# Mutating an antibody Fv against yeast profilin

The target was profilin from Saccharomyces cerevisiae: MSWQAYTDNLIGTGKVDKAVIYSRAGDAVWATSGGLSLQPNEIGEIVQGFDNPAGLQSNGLHIQGQKFMLLRADDRSIYGRHDAEGVVCVRTKQTVIIAHYPPTVQAGEATKIVEQLADYLIGVQY

The starting Fv, numbered sequentially along each chain, was: VH: QVQLVQSGAEVKKPGASVKVSCKAFGYTSTRYAIHWVRQAPGQGLEWVGWIFFNNGDTRYAQKFQGRVTMTRDTSISTAYMELSRLRSDDTAVYYCARADLDNAYYLDSWGQGTMVTVSS VL: DIQMTQSPSSVSASVGDRVTIACQASQYVFFFFNWYQQRPGKAPQLLIYATSDLQSGVPSRFSGSGSGTDFTLTINSLQPEDFATYYCQQGLSLRRTFGGGTKLEIK

The predicted pose of the binder on its target:
């Protein structure tokens, strides 16, 4: 299955409306669906935030220029929220998965499906 | 052409162990997993576990945890499944099957199966 | 573990018929859903992967569809060689699980 199939599968759940997969270092886009594209500084802050969340805690999480309030940041997962919509970022062995959910989707449903895909990738050494 | 060839049929007594081999032909890398799936006579398919050929990591179905050990020898492209403390309800055909790590969610090649009969 | 409920357990049909087999997963499995065919006395063979993609060499009378938790296998214009048992399988969780199987018998 191509990397594009992974982002298309995320959209297909109906629990996220945009998704992108970056290399773990954030220096390459492996796939995107729904038009999610981050500025270099945005993906850079996310990648660093998995190891040291201080920058995200101070400046907030930015996705396509929109600031999201940081709800969680640890070595695997970064969650942000703006009004009723939000973003889910999950790091695997070789990738970073980033997805956006619209106001009509509950945050727990979006985080669940992104974390499930991350579990799969980690389990097969990606 | 990729092919999995398994060791021959085994007849065992209750309490014994069996070790089934699965040799891969036509593979040029170790980036695959070998799954083991068994089928009792007249029954469906039951997943036993898998081993990643590149690093030896394993996962087992809960009902076999503590009784099954999967190993591999990369120098001869061979995976092994050993099942201990055999019972009569372990009588089944044991298949090995391959999943390429880049498409790890399906089993693209199957061995011919090894009949293991456990009887007193 | 993800439970796979496959129905029916058996079906009898005539050559030329259309046959549909259903499988339901106990949770979302995305498109990580596969079908295997097992002819009597033979090892299983991959038939359909990624919900709807035909394995090389599989005739176009076979099709797969569905999403999330509900999946179907359809055989259009059944042929004598399609007499076999069919298994669904989810590939999302590390512990793979199979449906109980559907035995297709030709009248």
């Amino acid at each position: 299955m191509s990397w594009q199939a992974y982002t298309d599968n995320l959209i297909g759940t109906g629990k996220v409306d945009k998704a992108v997969i970056y290399s773990r270092a954030g220096d390459a886009v492996w796939a995107t669906s729904g038009g999610l594209s981050l500025q270099p500084n945005e993906i850079g802050e996310i990648v660093q935030g998995f190891d040291n969340p201080a920058g995200l805690q101070s400046n907030g999480l930015h996705i396509q220029g929109q600031k999201f309030m940081l709800l969680r940041a640890d070595d695997r997962s970064i969650y942000g929220r703006h009004d009723a919509e939000g973003v889910v970022c999950v790091r695997t062995k070789q990738t970073v998965i980033i997805a956006h959910y619209p106001p009509t989707v509950q945050a727990g449903e979006a985080t669940k499906i992104v974390e499930q895909l991350a579990d799969y990738l980690i389990g097969v050494q990606y | 052409q990729v092919q999995l060839v398994q060791s021959g049929a085994e007849v065992k007594k209750p309490g014994a162990s069996v070790k089934v081999s699965c040799k891969a032909f036509g593979y040029t890398s170790t980036r695959y997993a070998i799954h083991w799936v068994r089928q009792a006579p007249g029954q469906g398919l039951e997943w036993v576990g898998w081993i990643f050929f590149n690093n030896g990591d394993t996962r087992y179905a809960q009902k076999f945890q503590g009784r099954v050990t999967m190993t591999r020898d990369t120098s001869i492209s061979t995976a092994y499944m050993e099942l201990s403390r055999l019972r009569s309800d372990d009588t089944a055909v044991y298949y090995c099957a391959r999943a390429d790590l880049d498409n790890a969610y399906y089993l693209d090649s199957w061995g011919q199966g090894t009949m293991v009969t456990v009887s007193s | 573990d993800i439970q796979m409920t496959q129905s029916p357990s058996s079906v009898s049909a005539s050559v030329g018929d259309r046959v549909t087999i259903a499988c339901q997963a106990s949770q979302y499995v995305f498109f990580f859903f596969n079908w295997y065919q097992q002819r009597p006395g033979k090892a299983p063979q991959l038939l359909i992967y990624a919900t709807s993609d035909l394995q090389s060499g599989v005739p176009s009378r076979f099709s797969g569809s569905g999403s999330g938790t509900d999946f179907t296998l359809t055989i259009n214009s059944l042929q004598p060689e399609d007499f076999a048992t069919y298994y669904c399988q989810q590939g999302l969780s590390l512990r793979r699980t199979f449906g109980g199987g559907t035995k297709l018998e030709i009248k």

Every structure and every effect on binding described here came from computation, not from an experiment.

Step 1. Light-chain Leu92Phe changed a CDR-L3 leucine that only grazed profilin Gln116 and Tyr120. Predicted affinity was about the same, so the starting design remained the current lead. The phenylalanine packed against profilin Gln116, Leu117 and Tyr120. Contacts also appeared elsewhere, including heavy-chain Trp50 against profilin Val124, but heavy-chain Arg31 lost its hydrogen bond to profilin Tyr126. The gains and the loss may have cancelled.

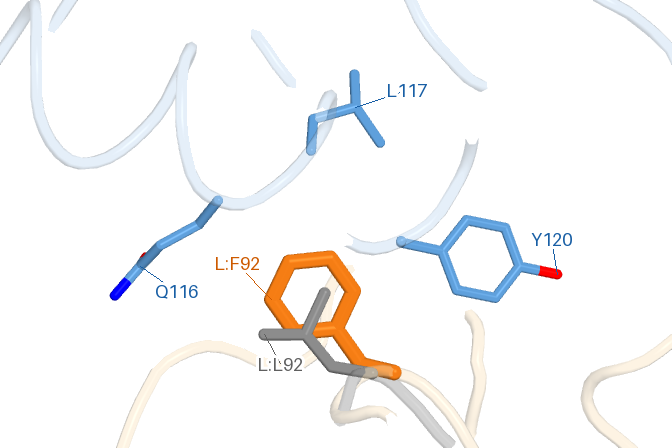
Light-chain Leu92Phe beside profilin Gln116, Leu117 and Tyr120, with the old side chain in gray, the new one in orange and target residues in blue. In every panel, a dashed line is a polar contact in that particular model; the text counts only contacts that most of the models share.

Step 2. Heavy-chain Ala104Tyr + light-chain Phe30Tyr + light-chain Phe32Val altered CDR-H3 and CDR-L1. The alanine had rested on profilin Val124, light-chain Phe30 on profilin Asn9, Thr13 and Ile113, and light-chain Phe32 on profilin Tyr6, Leu117 and Tyr120. The variant scored far below the current lead and was dropped. It could not be placed reliably on the target. Crowding by the tyrosines or a gap left by valine could have been responsible, but their effects could not be separated.

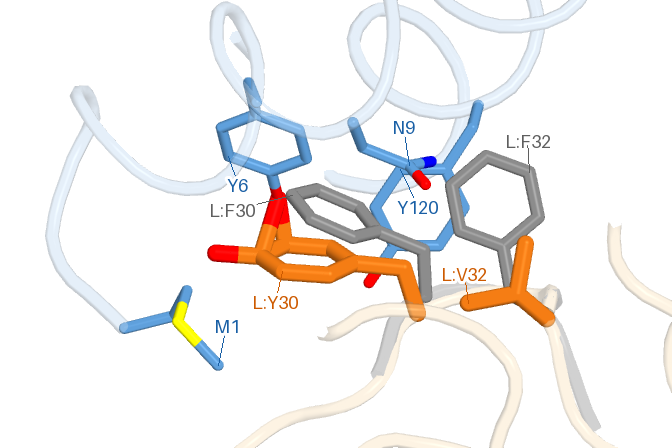
Light-chain Phe30Tyr + Phe32Val near profilin Met1, Tyr6, Asn9 and Tyr120, with the old binder superimposed on the new pose.

Step 3. Light-chain Asp53Lys reversed the charge of a CDR-L2 residue that had no consistent contact with profilin. Predicted affinity was slightly higher, and the variant became the current lead. The lysine made no regular contact either, so direct interactions did not explain the gain, although a longer-range electrostatic effect was possible.

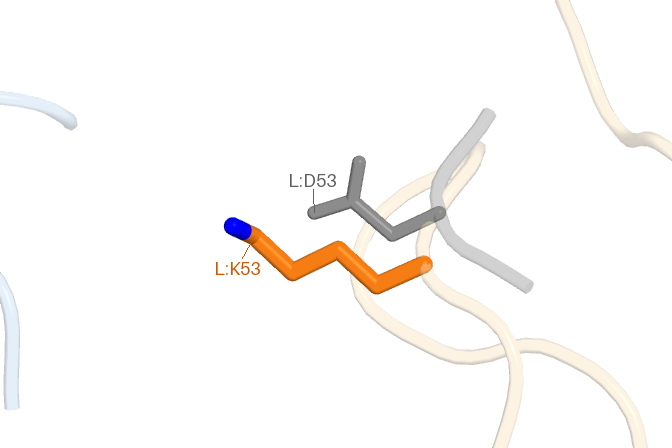
Light-chain Asp53Lys, with no profilin residue close enough to be drawn.

Step 4. Heavy-chain Asn54Tyr + heavy-chain Tyr105Leu + light-chain Phe30Met came next. The CDR-H2 asparagine had hydrogen-bonded to profilin Gln125, the CDR-H3 tyrosine had lain against profilin Tyr120, and the phenylalanine had covered profilin Asn9, Leu10, Thr13 and Ile113. Predicted affinity was far lower, and the current lead was kept. No trustworthy pose emerged. Losing the asparagine's amide or either original ring might have mattered, but no single mutation could be blamed.

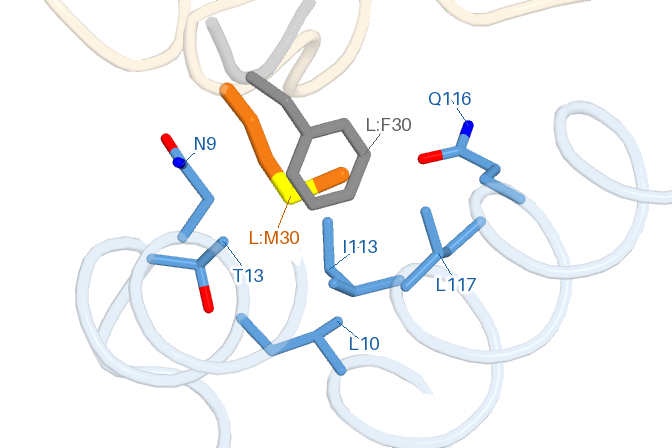
Light-chain Phe30Met among profilin Asn9, Leu10, Thr13, Ile113, Gln116 and Leu117.

Step 5. Light-chain Phe31Leu replaced a CDR-L1 residue that both packed against profilin Asn9 and made a backbone hydrogen bond to it. This variant scored far below the current lead and was set aside. Its position on profilin was uncertain. Leucine keeps the same backbone groups and is still hydrophobic, so the result suggested that the size or flat face of the ring was important.

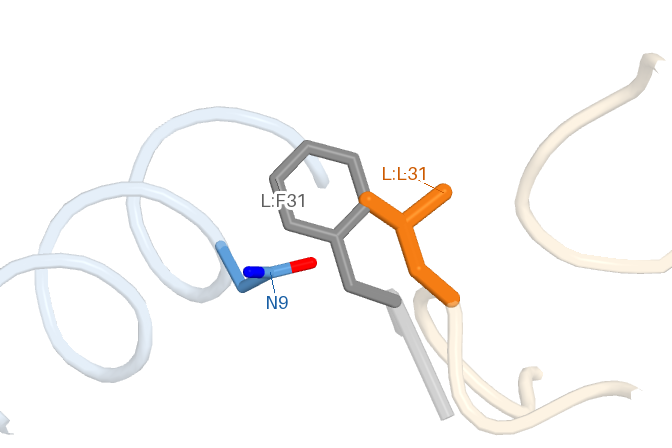
Light-chain Phe31Leu next to profilin Asn9.

Step 6. Light-chain Tyr28Asn + Phe30His + Leu92Tyr spanned CDR-L1 and CDR-L3. The original tyrosine had touched profilin Thr13, the phenylalanine had sat on profilin Asn9, Leu10, Thr13 and Ile113, and the leucine had brushed profilin Gln116 and Tyr120. With far lower predicted affinity, the combination was discarded. The modelled complex was too uncertain to show new contacts. Smaller, more polar CDR-L1 residues plausibly covered the helical surface less well, though the added CDR-L3 tyrosine could also have contributed.

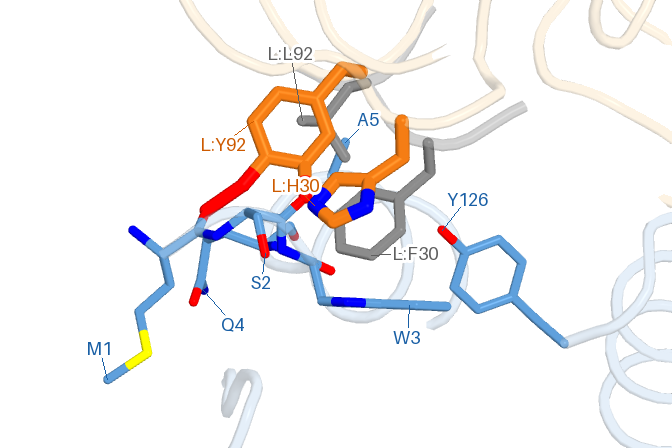
Light-chain Phe30His + Leu92Tyr near profilin Met1 to Ala5 and Tyr126, with the old binder superimposed on the new pose.

Step 7. Heavy-chain Arg31Asn shortened the CDR-H1 side chain that hydrogen-bonded to Tyr126, profilin's last residue. The result scored far below the current lead, so arginine stayed. No dependable binding pose was found. Asparagine can also form hydrogen bonds, but it probably lacked the reach, or the positive charge that suits a site near the target's terminal carboxylate.

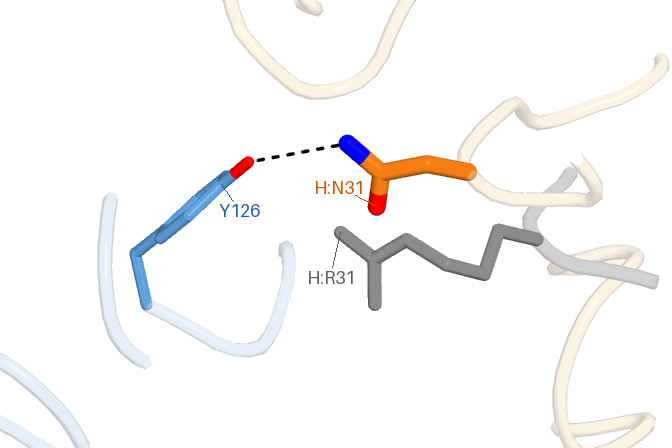
Heavy-chain Arg31Asn beside profilin Tyr126.

Step 8. Light-chain Leu92Phe was tried again, now alongside light-chain Lys53, with the leucine still making only glancing contact with profilin Gln116 and Tyr120. The variant scored roughly level with the current lead and was not adopted. The ring again settled against profilin Gln116, Leu117 and Tyr120, this time with no loss elsewhere. That weakened the cancellation idea from step 1: the extra packing alone seemed to be worth little.

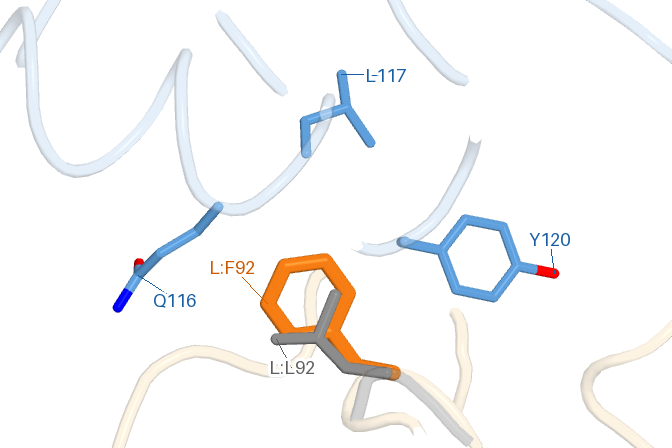
Light-chain Leu92Phe with profilin Gln116, Leu117 and Tyr120.

Step 9. Light-chain Phe31Tyr + Gly91Ala + Arg96Ile changed the ring lying on profilin Asn9 and two CDR-L3 residues. The glycine had just reached profilin Tyr120, and the arginine had skimmed profilin Tyr120 and Val124. Predicted affinity came out far lower, and none of the mutations was kept. The pose could not be established. The new hydroxyl, the reduced backbone freedom and the lost charge were all possible causes.

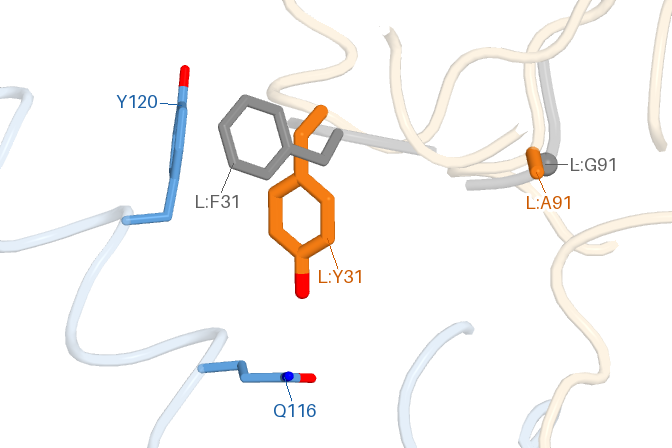
Light-chain Phe31Tyr + Gly91Ala with profilin Gln116 and Tyr120, the old binder superimposed on the new pose.

Step 10. Light-chain Phe32Met exchanged the CDR-L1 ring that lay against profilin Tyr6, Leu117 and Tyr120 for a flexible, sulfur-containing side chain. It scored above the current lead and took its place. Methionine kept the contacts with profilin Tyr6 and Tyr120 but not Leu117, and light-chain Phe30 lost touch with profilin Thr13. The gain was therefore not explained by added contacts. Methionine often packs well against aromatic rings, and it may have fitted these tyrosines with less strain.

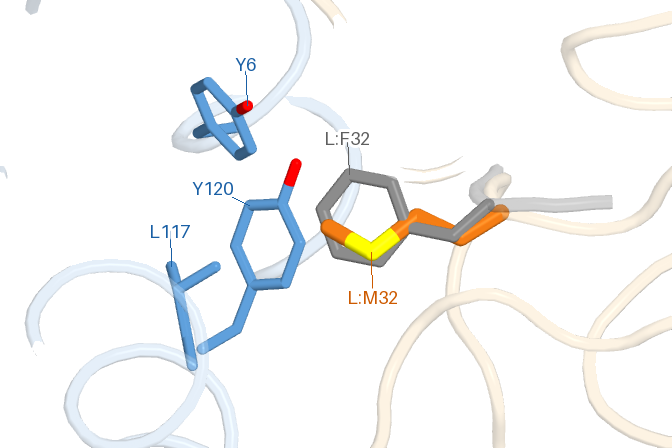
Light-chain Phe32Met beside profilin Tyr6, Leu117 and Tyr120.

Step 11. Heavy-chain Asp100Ser + light-chain Thr51Ile + light-chain Leu92Phe were made together. Neither the CDR-H3 aspartate nor the CDR-L2 threonine had a persistent target contact, while the leucine by now packed against profilin Tyr120. Predicted affinity was higher, and all three mutations passed into the current lead. The phenylalanine met profilin Gln116, Leu117 and Tyr120, whereas the serine and isoleucine formed no stable contacts. Heavy-chain Tyr105 came away from profilin Tyr120, and light-chain Phe31 lost its backbone hydrogen bond to profilin Asn9. Light-chain Leu92Phe alone had been neutral in earlier designs, so the gain could have come from indirect effects of its partners, or from the ring fitting better with light-chain Met32 present.

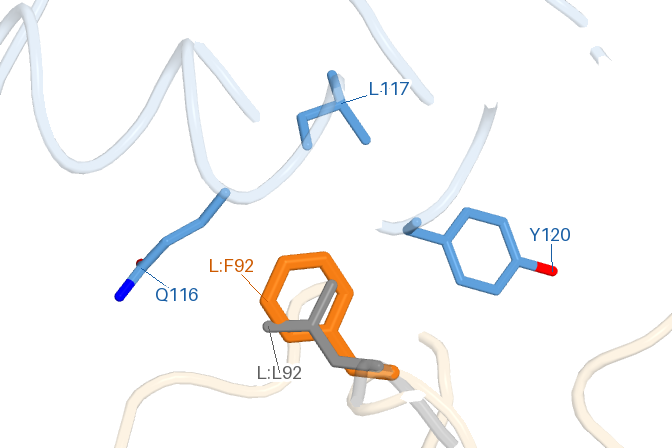
Light-chain Leu92Phe next to profilin Gln116, Leu117 and Tyr120.

Step 12. Light-chain Ser52Thr added a methyl group at a CDR-L2 position without lasting contact with profilin. Predicted affinity was essentially unchanged, and serine was retained. Threonine did not engage the target either. Heavy-chain Tyr105 regained its contact with profilin Tyr120, which hinted that this contact counted for little.

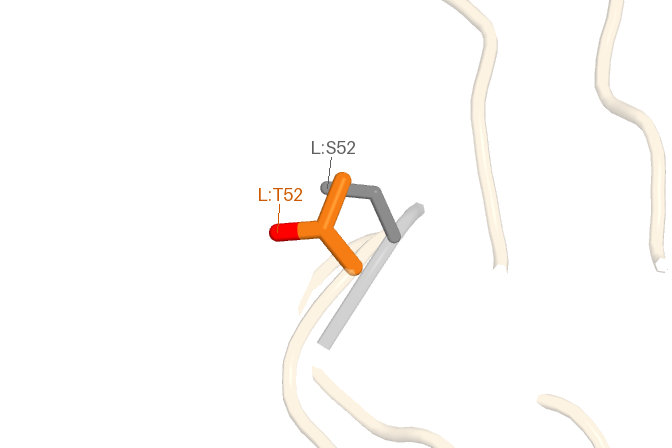
Light-chain Ser52Thr, with no profilin residue near enough to be shown.

Step 13. Light-chain Phe31Asp put a short, charged side chain in place of a ring that now lay across profilin Ala5, Tyr6 and Asn9. The variant scored far below the current lead and went no further. It gave no reliable picture of the complex. Aspartate probably could not reproduce the ring's packing, and burying its charge without a partner would be costly.

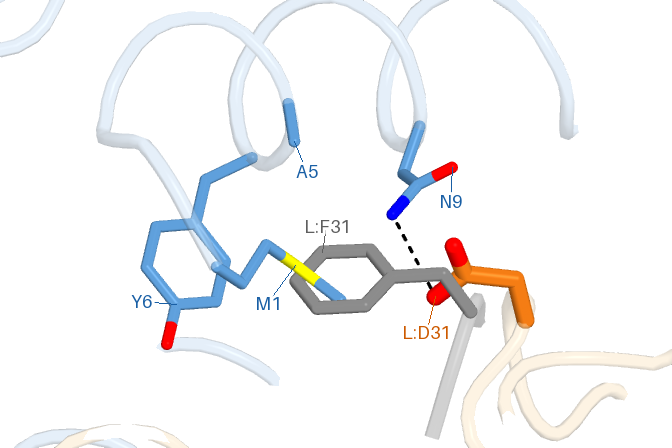
Light-chain Phe31Asp near profilin Met1, Ala5, Tyr6 and Asn9.

Step 14. Light-chain Gly91Ile placed a branched side chain in CDR-L3, where glycine had lightly touched profilin Tyr120. Far lower predicted affinity left the current lead unchanged. New contacts could not be assigned with confidence. The position may have lacked room for a side chain or needed glycine's backbone flexibility. Either idea fitted step 9, although alanine was not tested there alone.

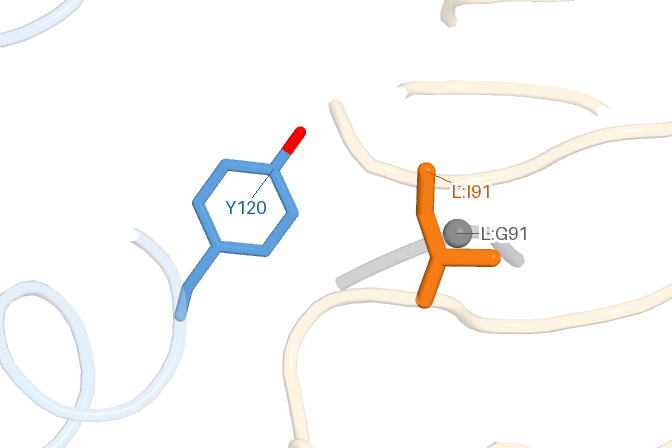
Light-chain Gly91Ile beside profilin Tyr120.

Step 15. Light-chain Phe30His changed the ring that covered profilin Asn9, Leu10, Ile113 and Leu117. It scored far below the current lead and was not kept. Histidine packed against profilin Asn9 and hydrogen-bonded to it, but no longer reached profilin Leu10, Ile113 or Leu117. Elsewhere, heavy-chain Asp102 picked up profilin Met1 and heavy-chain Phe52 lost profilin Gln125. The new hydrogen bond apparently could not make up for the lost hydrophobic packing, a loss that may also have contributed in step 6.

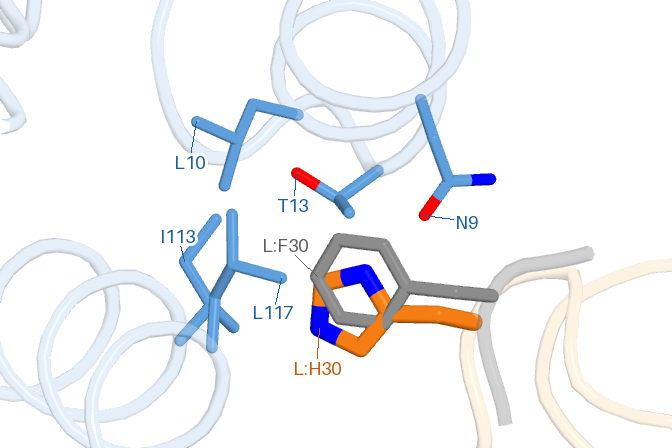
Light-chain Phe30His among profilin Asn9, Leu10, Thr13, Ile113 and Leu117.

The best design came from step 11 and carried heavy-chain Asp100Ser with light-chain Phe32Met + Thr51Ile + Asp53Lys + Leu92Phe. Its predicted affinity was far higher than that of the starting Fv, and its interface was modelled with confidence. Its sequence was: VH: QVQLVQSGAEVKKPGASVKVSCKAFGYTSTRYAIHWVRQAPGQGLEWVGWIFFNNGDTRYAQKFQGRVTMTRDTSISTAYMELSRLRSDDTAVYYCARASLDNAYYLDSWGQGTMVTVSS VL: DIQMTQSPSSVSASVGDRVTIACQASQYVFFMFNWYQQRPGKAPQLLIYAISKLQSGVPSRFSGSGSGTDFTLTINSLQPEDFATYYCQQGFSLRRTFGGGTKLEIK

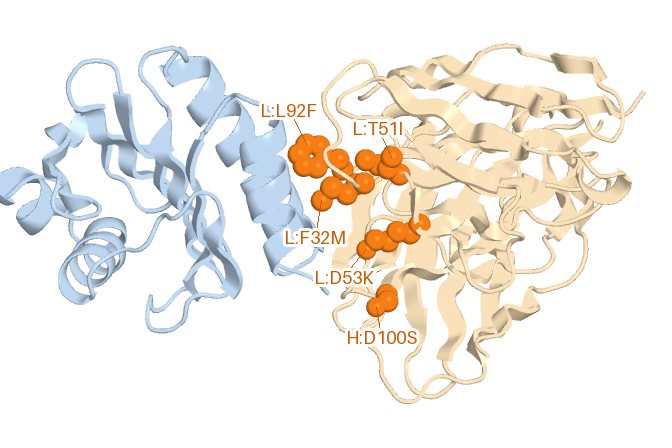
The final complex, with profilin in pale blue, the Fv in pale orange and the side chains that differ from the start as orange spheres.

Overall, the predictions favored hydrophobic light-chain residues over profilin's helices. They preferred light-chain Phe30 on profilin Asn9, Leu10, Ile113 and Leu117, light-chain Phe31 on profilin Ala5, Tyr6 and Asn9, and the more pliable light-chain Met32 against profilin Tyr6 and Tyr120. Nearby, light-chain position 91 was best left as glycine. Light-chain position 92 accepted leucine or phenylalanine, with no benefit shown for the ring alone.

At profilin's C-terminal end, the predictions favored keeping the long, positively charged heavy-chain Arg31 by profilin Tyr126. The final model also had hydrogen bonds from heavy-chain Asn54 and Asp102 to profilin Gln125 and Tyr126, respectively. Heavy-chain Phe52, heavy-chain Ala104 and light-chain Leu94 packed along profilin Gly123 to Gln125, though none of these supporting residues was tested alone.

The predictions argued most clearly against histidine at light-chain position 30, leucine or aspartate at light-chain position 31, a bulky isoleucine at light-chain position 91 and asparagine at heavy-chain position 31. They also showed that a new contact did not by itself mean higher predicted affinity.